The target is a cysteine-rich CPCC domain-containing protein from Paenibacillaceae.

Target sequence: MGYICPVCGYDELEKQPYDEKGNESFEICVCCSFEFGVDDMLYTFETYRMEWLSNGAKWLFDTRRSGNWNADEQLKNIDRIKPMYIPYHRPPKP

Starting nanobody, numbered sequentially along the chain: EVQLVESGGGQVETGGSLRLSCQASGSISIFRTLAWFRQRPGKEREFVATIDTRDGSTTYGSSVKGRFTISRDNAKSTVYLQMNSLKPEDTAVYYCYAKYLPLRSWGQGTQVTVSS

Here is the predicted structure of the unmutated complex.
Amino acid sequence: MGYICPVCGYDELEKQPYDEKGNESFEICVCCSFEFGVDDMLYTFETYRMEWLSNGAKWLFDTRRSGNWNADEQLKNIDRIKPMYIPYHRPPKP
Amino acid sequence: EVQLVESGGGQVETGGSLRLSCQASGSISIFRTLAWFRQRPGKEREFVATIDTRDGSTTYGSSVKGRFTISRDNAKSTVYLQMNSLKPEDTAVYYCYAKYLPLRSWGQGTQVTVSS
Repeated sequence: MGYICPVCGYDELEKQPYDEKGNESFEICVCCSFEFGVDDMLYTFETYRMEWLSNGAKWLFDTRRSGNWNADEQLKNIDRIKPMYIPYHRPPKP
Repeated sequence: EVQLVESGGGQVETGGSLRLSCQASGSISIFRTLAWFRQRPGKEREFVATIDTRDGSTTYGSSVKGRFTISRDNAKSTVYLQMNSLKPEDTAVYYCYAKYLPLRSWGQGTQVTVSS
């Protein structure tokens, strides 16, 4: 079991998106394509998630999607992320 | 898919102005978000400006607010960054960024050098 994407709930990320100090990993989620350290400057997790869902919840790398995959079930994984790994500095206050 | 190419960089004196352009190989109206980032020598890439294509709202990094303006021209498939009152601290490679979920594009960058 890998790390959980705070945007879409994909649960096999290779790196923690943000450490407990809020440092970005610069990893790209293979599902929703959110880049931690770039897209968080442009979107909240919630606004990106809504846009991703409205576009059909498409995978960046579709070959990684299981045949029975369901976005609503995947989103439930977000509740399992410990708060210390979600930075308080929401997207961006320039 | 869509390629972004920046231009308009160069050398300019402190207090001067430059206008950067980012030409897209296709329509920029398909992107939800258009943005500029920069990378100063020895630093990580940092946010400069963004424009939301649906409502036209803009947001700027604190170090450039009031001096830089992001804009676009859909007919020319171009994003602009007007940079006024330039300072030596603005010396960086400037990158254009566009997001169309799940797709994203980065330009290859254009150098801006602000001399004392």

All structures and outcomes here are computed predictions, and no affinity has been measured.

What does Y97S do in the nanobody's CDR3, where Y97 rests against the target's V38 and L42 and hydrogen-bonds to its D39? Predicted binding is greatly reduced compared with the starting design, our first reference. The mutant has no reliable modelled pose. Serine keeps a hydroxyl but is probably too small to cover the hydrophobic pair or reach D39.

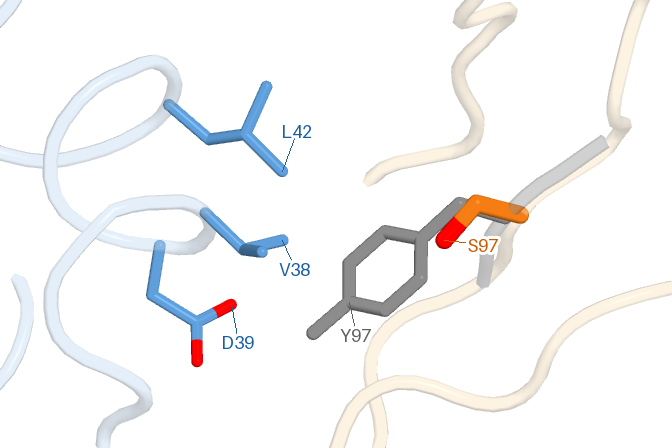
Y97S placed on the reference pose near target V38, D39 and L42, with the old side chain gray, the new one orange and target residues blue. Throughout, dashed lines are the polar contacts of just the one model drawn; the discussion ignores those that don't recur across predictions.

What about Y100H, at a CDR3 position with no consistent target contact? Predicted binding is essentially unchanged. Histidine also stays clear of the target, which may explain why the exchange of rings matters little. A salt bridge appears elsewhere, between binder R45 and target E35, without evident benefit.

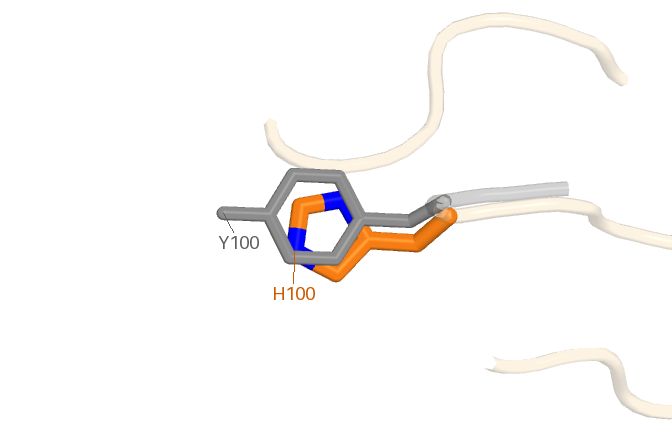
Y100H, with no target residue close enough to draw.

How does R54N fare in CDR2, where the arginine only grazes target E51? The modelled interaction is about as strong as before. Asparagine makes no lasting contact, and there was apparently little to lose here.

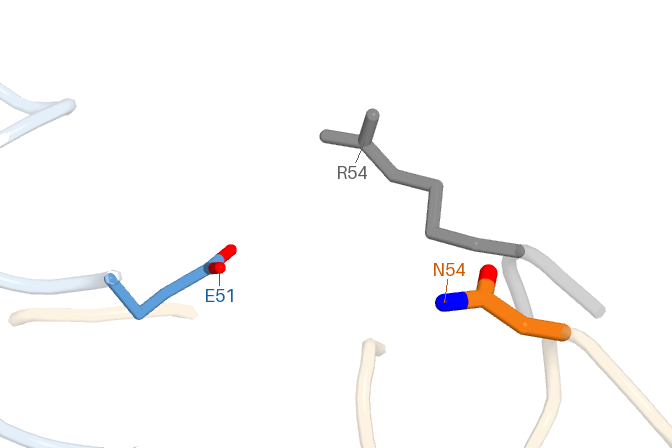
R54N beside target E51.

What follows from R104L, given that this CDR3 arginine lies against target I28 and forms a salt bridge with E35? Predicted affinity hardly moves. Leucine keeps the I28 contact, while binder W106 gains a hydrogen bond to E35. The salt bridge seems dispensable, perhaps because E35 finds another partner.

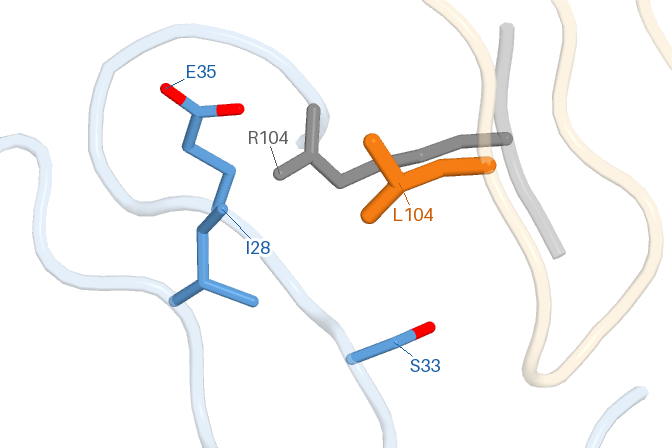
R104L with target I28, S33 and E35.

What is the effect of L101E, replacing a CDR3 leucine nestled against the target's Y48, E51 and W52? The modelled interaction gets weaker. Glutamate still touches Y48 and W52 and adds a hydrogen bond to target N55, but binder K99 and the backbone of P102 each lose a hydrogen bond to target S33. A negative charge probably sits poorly among aromatic rings and close to the acidic E51.

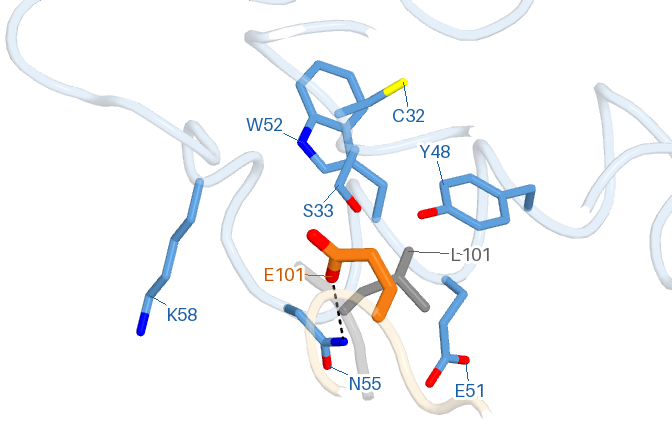
L101E among target S33, Y48, E51, W52 and N55.

How does the design respond to T50S in CDR2, where threonine leans on target L42? Predicted binding stays about the same. Serine, lacking the methyl group, only brushes L42, and binder T59 loses touch with target P94. Both contacts appear to be minor.

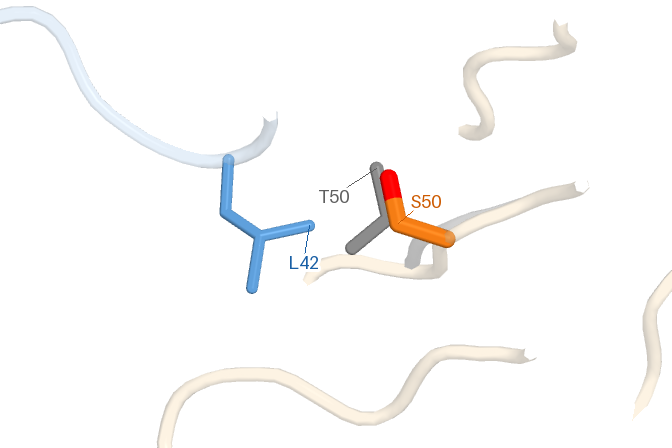
T50S next to target L42.

What happens with R32Y/P102K? In CDR1, R32 forms a salt bridge with target E51. In CDR3, P102 lies along target K58, W59 and L60, with its backbone hydrogen-bonded to S33. Predicted affinity decreases sharply, and no dependable pose emerges. Lysine may loosen the loop and repel K58, or tyrosine may fit badly near E51, but the two effects cannot be separated.

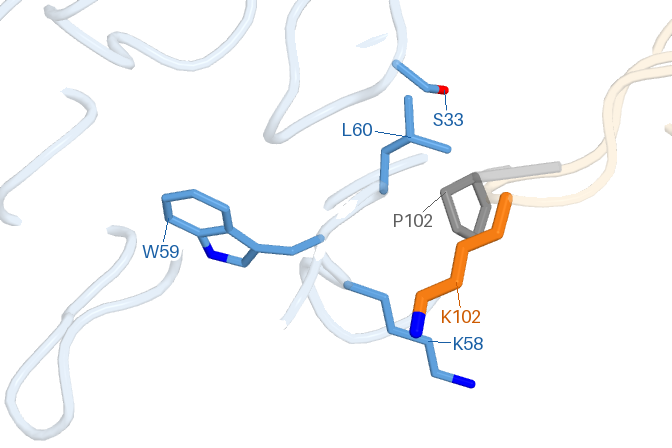
The P102K substitution set on the reference pose, with target S33, K58, W59 and L60.

And what of R32Y/R104E, which replaces the arginines paired with the target's E51 and E35, respectively? The modelled interaction gets much weaker, again with no trustworthy pose. Glutamate at 104 could repel E35, a problem leucine did not have. R32Y is common to this mutant and the previous one, which makes it suspect, but it has not been tested alone.

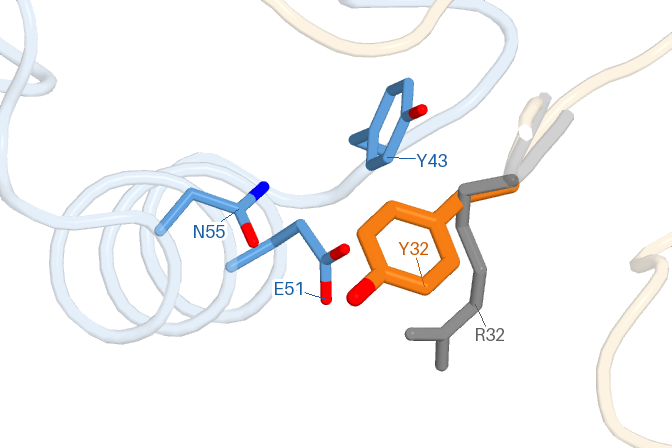
The R32Y substitution overlaid on the reference pose, near target Y43, E51 and N55.

What comes of T33H/T50I? T33 in CDR1 touches target L42 and Y43 and hydrogen-bonds to Y43, while T50 also touches L42. Predicted binding is reduced. Histidine preserves the interactions with Y43 but leaves L42, as does binder A35, while isoleucine stays against it. Poorer coverage of that leucine may contribute, though neither substitution can be singled out.

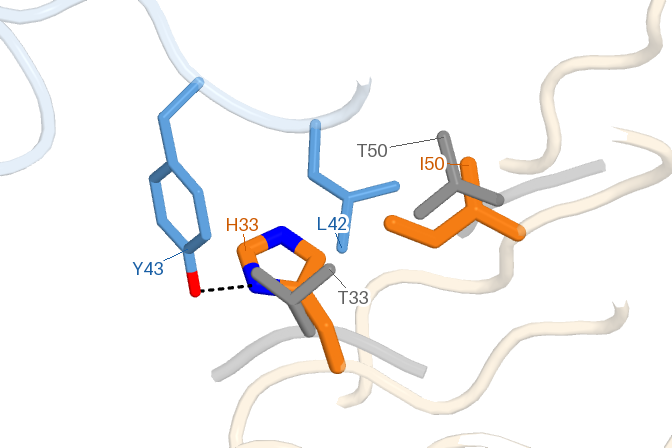
T33H/T50I with target L42 and Y43.

What does Y100G bring, stripping the side chain from a CDR3 tyrosine that has no stable hold on the target? Predicted affinity increases, and this mutant becomes the reference. Glycine only skims target S33 and Y48, while binder R104 makes closer contact with target E35. These small shifts do not readily explain the gain. Since histidine changed little, glycine's backbone freedom may be what helps the loop settle.

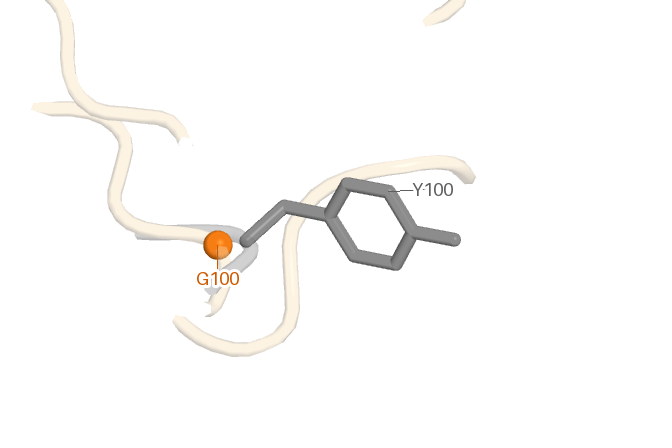
Y100G, with no target residue within drawing range.

With G100 in place, what does R32D do to a position that forms a salt bridge with target E51? Predicted binding is more or less unchanged. Aspartate puts a like charge near E51, and elsewhere binder K99 gains contact with target Y43 while P102 slips off target L60. Tolerance of a charge reversal suggests that this bridge contributes little, so its loss alone is unlikely to explain the R32Y mutants.

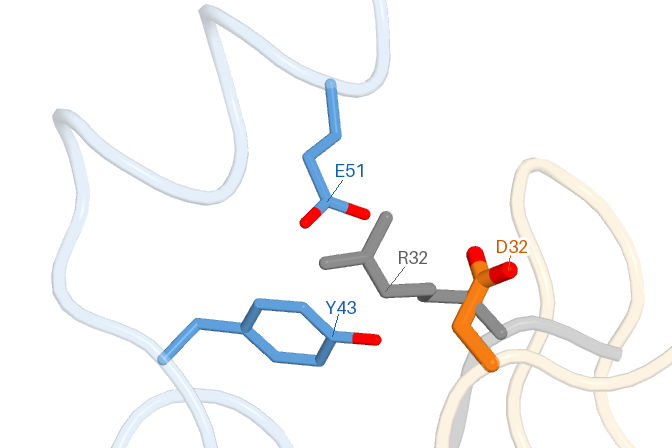
R32D near target Y43 and E51.

How does T33F turn out, when threonine in the current reference touches and hydrogen-bonds to target Y43? The modelled interaction gets stronger, so F33 joins G100 in the new reference. Phenylalanine gives up the hydrogen bond but spans both L42 and Y43. Binder A35 and F37 lose contact with L42, while binder E44 moves away from the target's like-charged E24 and meets its F26. A nonpolar ring probably covers the L42 and Y43 surface better than a small or polar side chain.

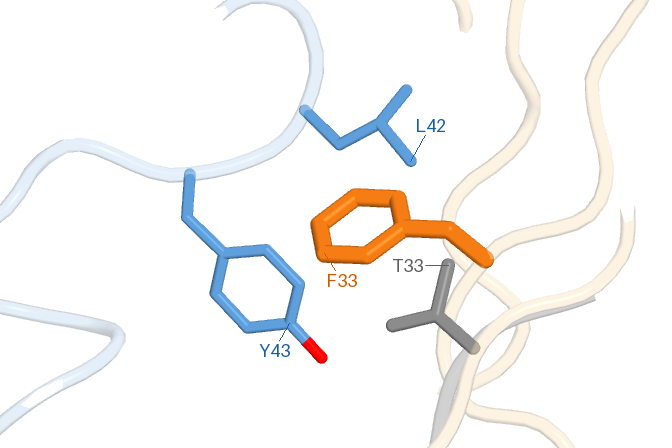
T33F against target L42 and Y43.

Where does Y97F lead, removing the hydroxyl that bonds to target D39 from the ring that rests on V38 and L42? Predicted affinity holds roughly steady. Phenylalanine retains both hydrophobic contacts, although binder K99 loses its hydrogen bond to the backbone of target S33. Taken with the serine result, this suggests that the ring matters more than the hydroxyl. The reference keeps Y97.

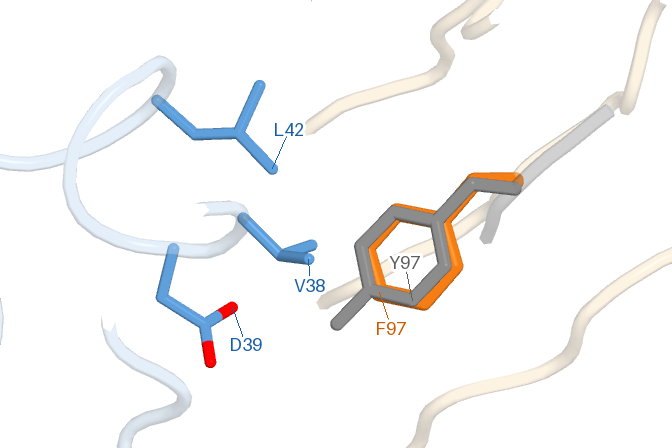
Y97F with target V38, D39 and L42.

What is the result of F33Y/Y97W, with F33 covering target L42 and Y43, and Y97 contacting V38, L42 and D39? Predicted binding is strongly reduced. Both new rings keep the hydrophobic partners of the old ones, so the contacts do little to explain so large a drop. The hydrogen bond from position 97 to D39 is gone, but Y97F tolerated that. Binder F37 loses target M41, and binder E44 shifts from target F26 back toward E24. Tryptophan's bulk or the added hydroxyl at 33 may disturb the fit.

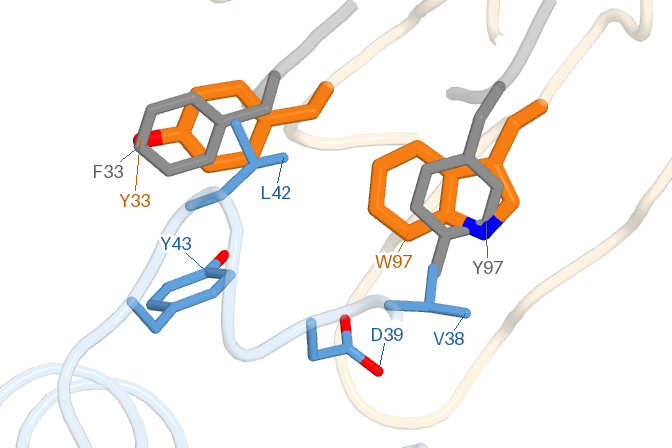
F33Y/Y97W with target V38, D39, L42 and Y43.

How does Y97E compare, putting a carboxylate where tyrosine meets the target's V38, L42 and D39? Predicted affinity decreases steeply, and the mutant cannot be placed on the target with confidence. Glutamate likely pays twice, by losing the ring's hydrophobic cover and by bringing a negative charge close to D39.

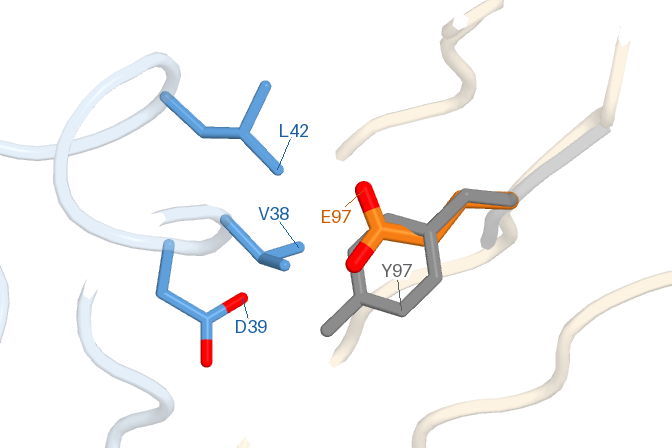
Y97E superimposed on the reference pose, beside target V38, D39 and L42.

What changes with R54G/K99R? In the current reference, R54 forms a salt bridge with target E51. K99 in CDR3 forms one with target D39 and hydrogen-bonds to Y48 and to both the side chain and backbone of S33. Predicted binding is improved, and both substitutions enter the reference.

Glycine makes no regular target contact. R99 keeps the D39 bridge and the bonds to Y48 and the S33 backbone, and it also reaches target L42. Binder R104 now pairs with D39 too and hydrogen-bonds to S33. Arginine's broad, charged end may organize this polar network better than lysine does, but neither substitution was tested alone, so the credit belongs to the pair.

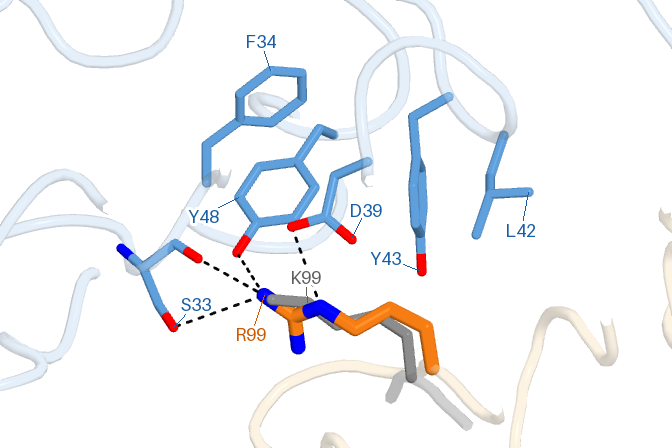
The K99R substitution among target S33, F34, D39, L42, Y43 and Y48.

What does T58S/L103F do, altering a CDR2 threonine and a CDR3 leucine that both lack persistent target contacts? The modelled interaction is neither clearly stronger nor weaker. Neither new side chain engages the target, which is the likely reason, and the reference stays as it is.

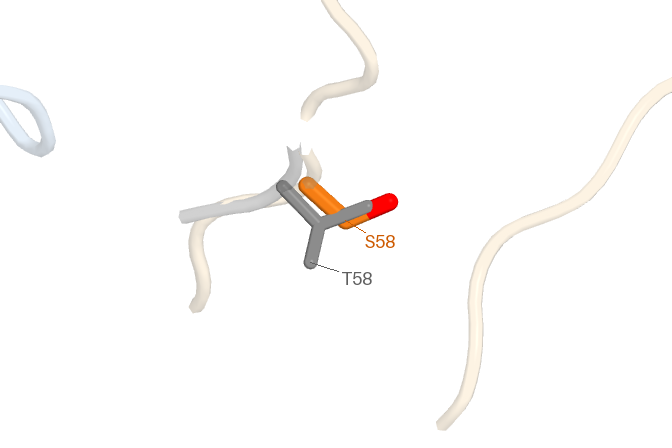
The T58S substitution, with no target residue near enough to show.

The best design overall carries T33F/R54G/K99R/Y100G. Its modelled interface is confident, and its predicted binding is greatly improved over the start.

Final nanobody sequence: EVQLVESGGGQVETGGSLRLSCQASGSISIFRFLAWFRQRPGKEREFVATIDTGDGSTTYGSSVKGRFTISRDNAKSTVYLQMNSLKPEDTAVYYCYARGLPLRSWGQGTQVTVSS

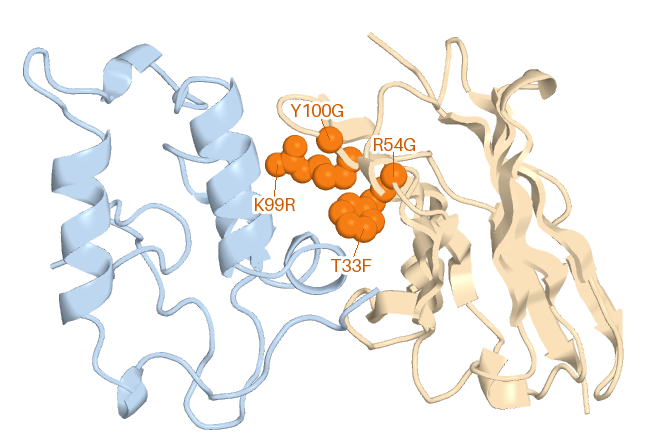
The whole final complex, with the target pale blue, the binder pale orange and side chains that differ from the start as orange spheres.

The predictions favor a binder that covers the target's hydrophobic V38, M41, L42 and Y43 with well-sized aromatic rings. That means tyrosine or phenylalanine at binder position 97 and phenylalanine at 33. Framework residues F37, F47 and W106 complete this cover in the model, although they were never varied. At 101, leucine is favored over glutamate against the target's Y48 and W52.

Target D39, with S33 and Y48, is the polar center of the modelled interface. The best design meets it with arginines at 99 and 104, although leucine at 104 was tolerated earlier. Glycine is favored at 100, possibly for loop shape. Pairing with target E51 or E35 appears optional, and the substitutions tolerated at 50, 54, 58 and 103 suggest some freedom there.

The predictions argue against a small or acidic residue at 97 and an acidic one at 101. They also disfavor R32Y/P102K, R32Y/R104E, T33H/T50I and F33Y/Y97W, without showing which member of each pair is responsible.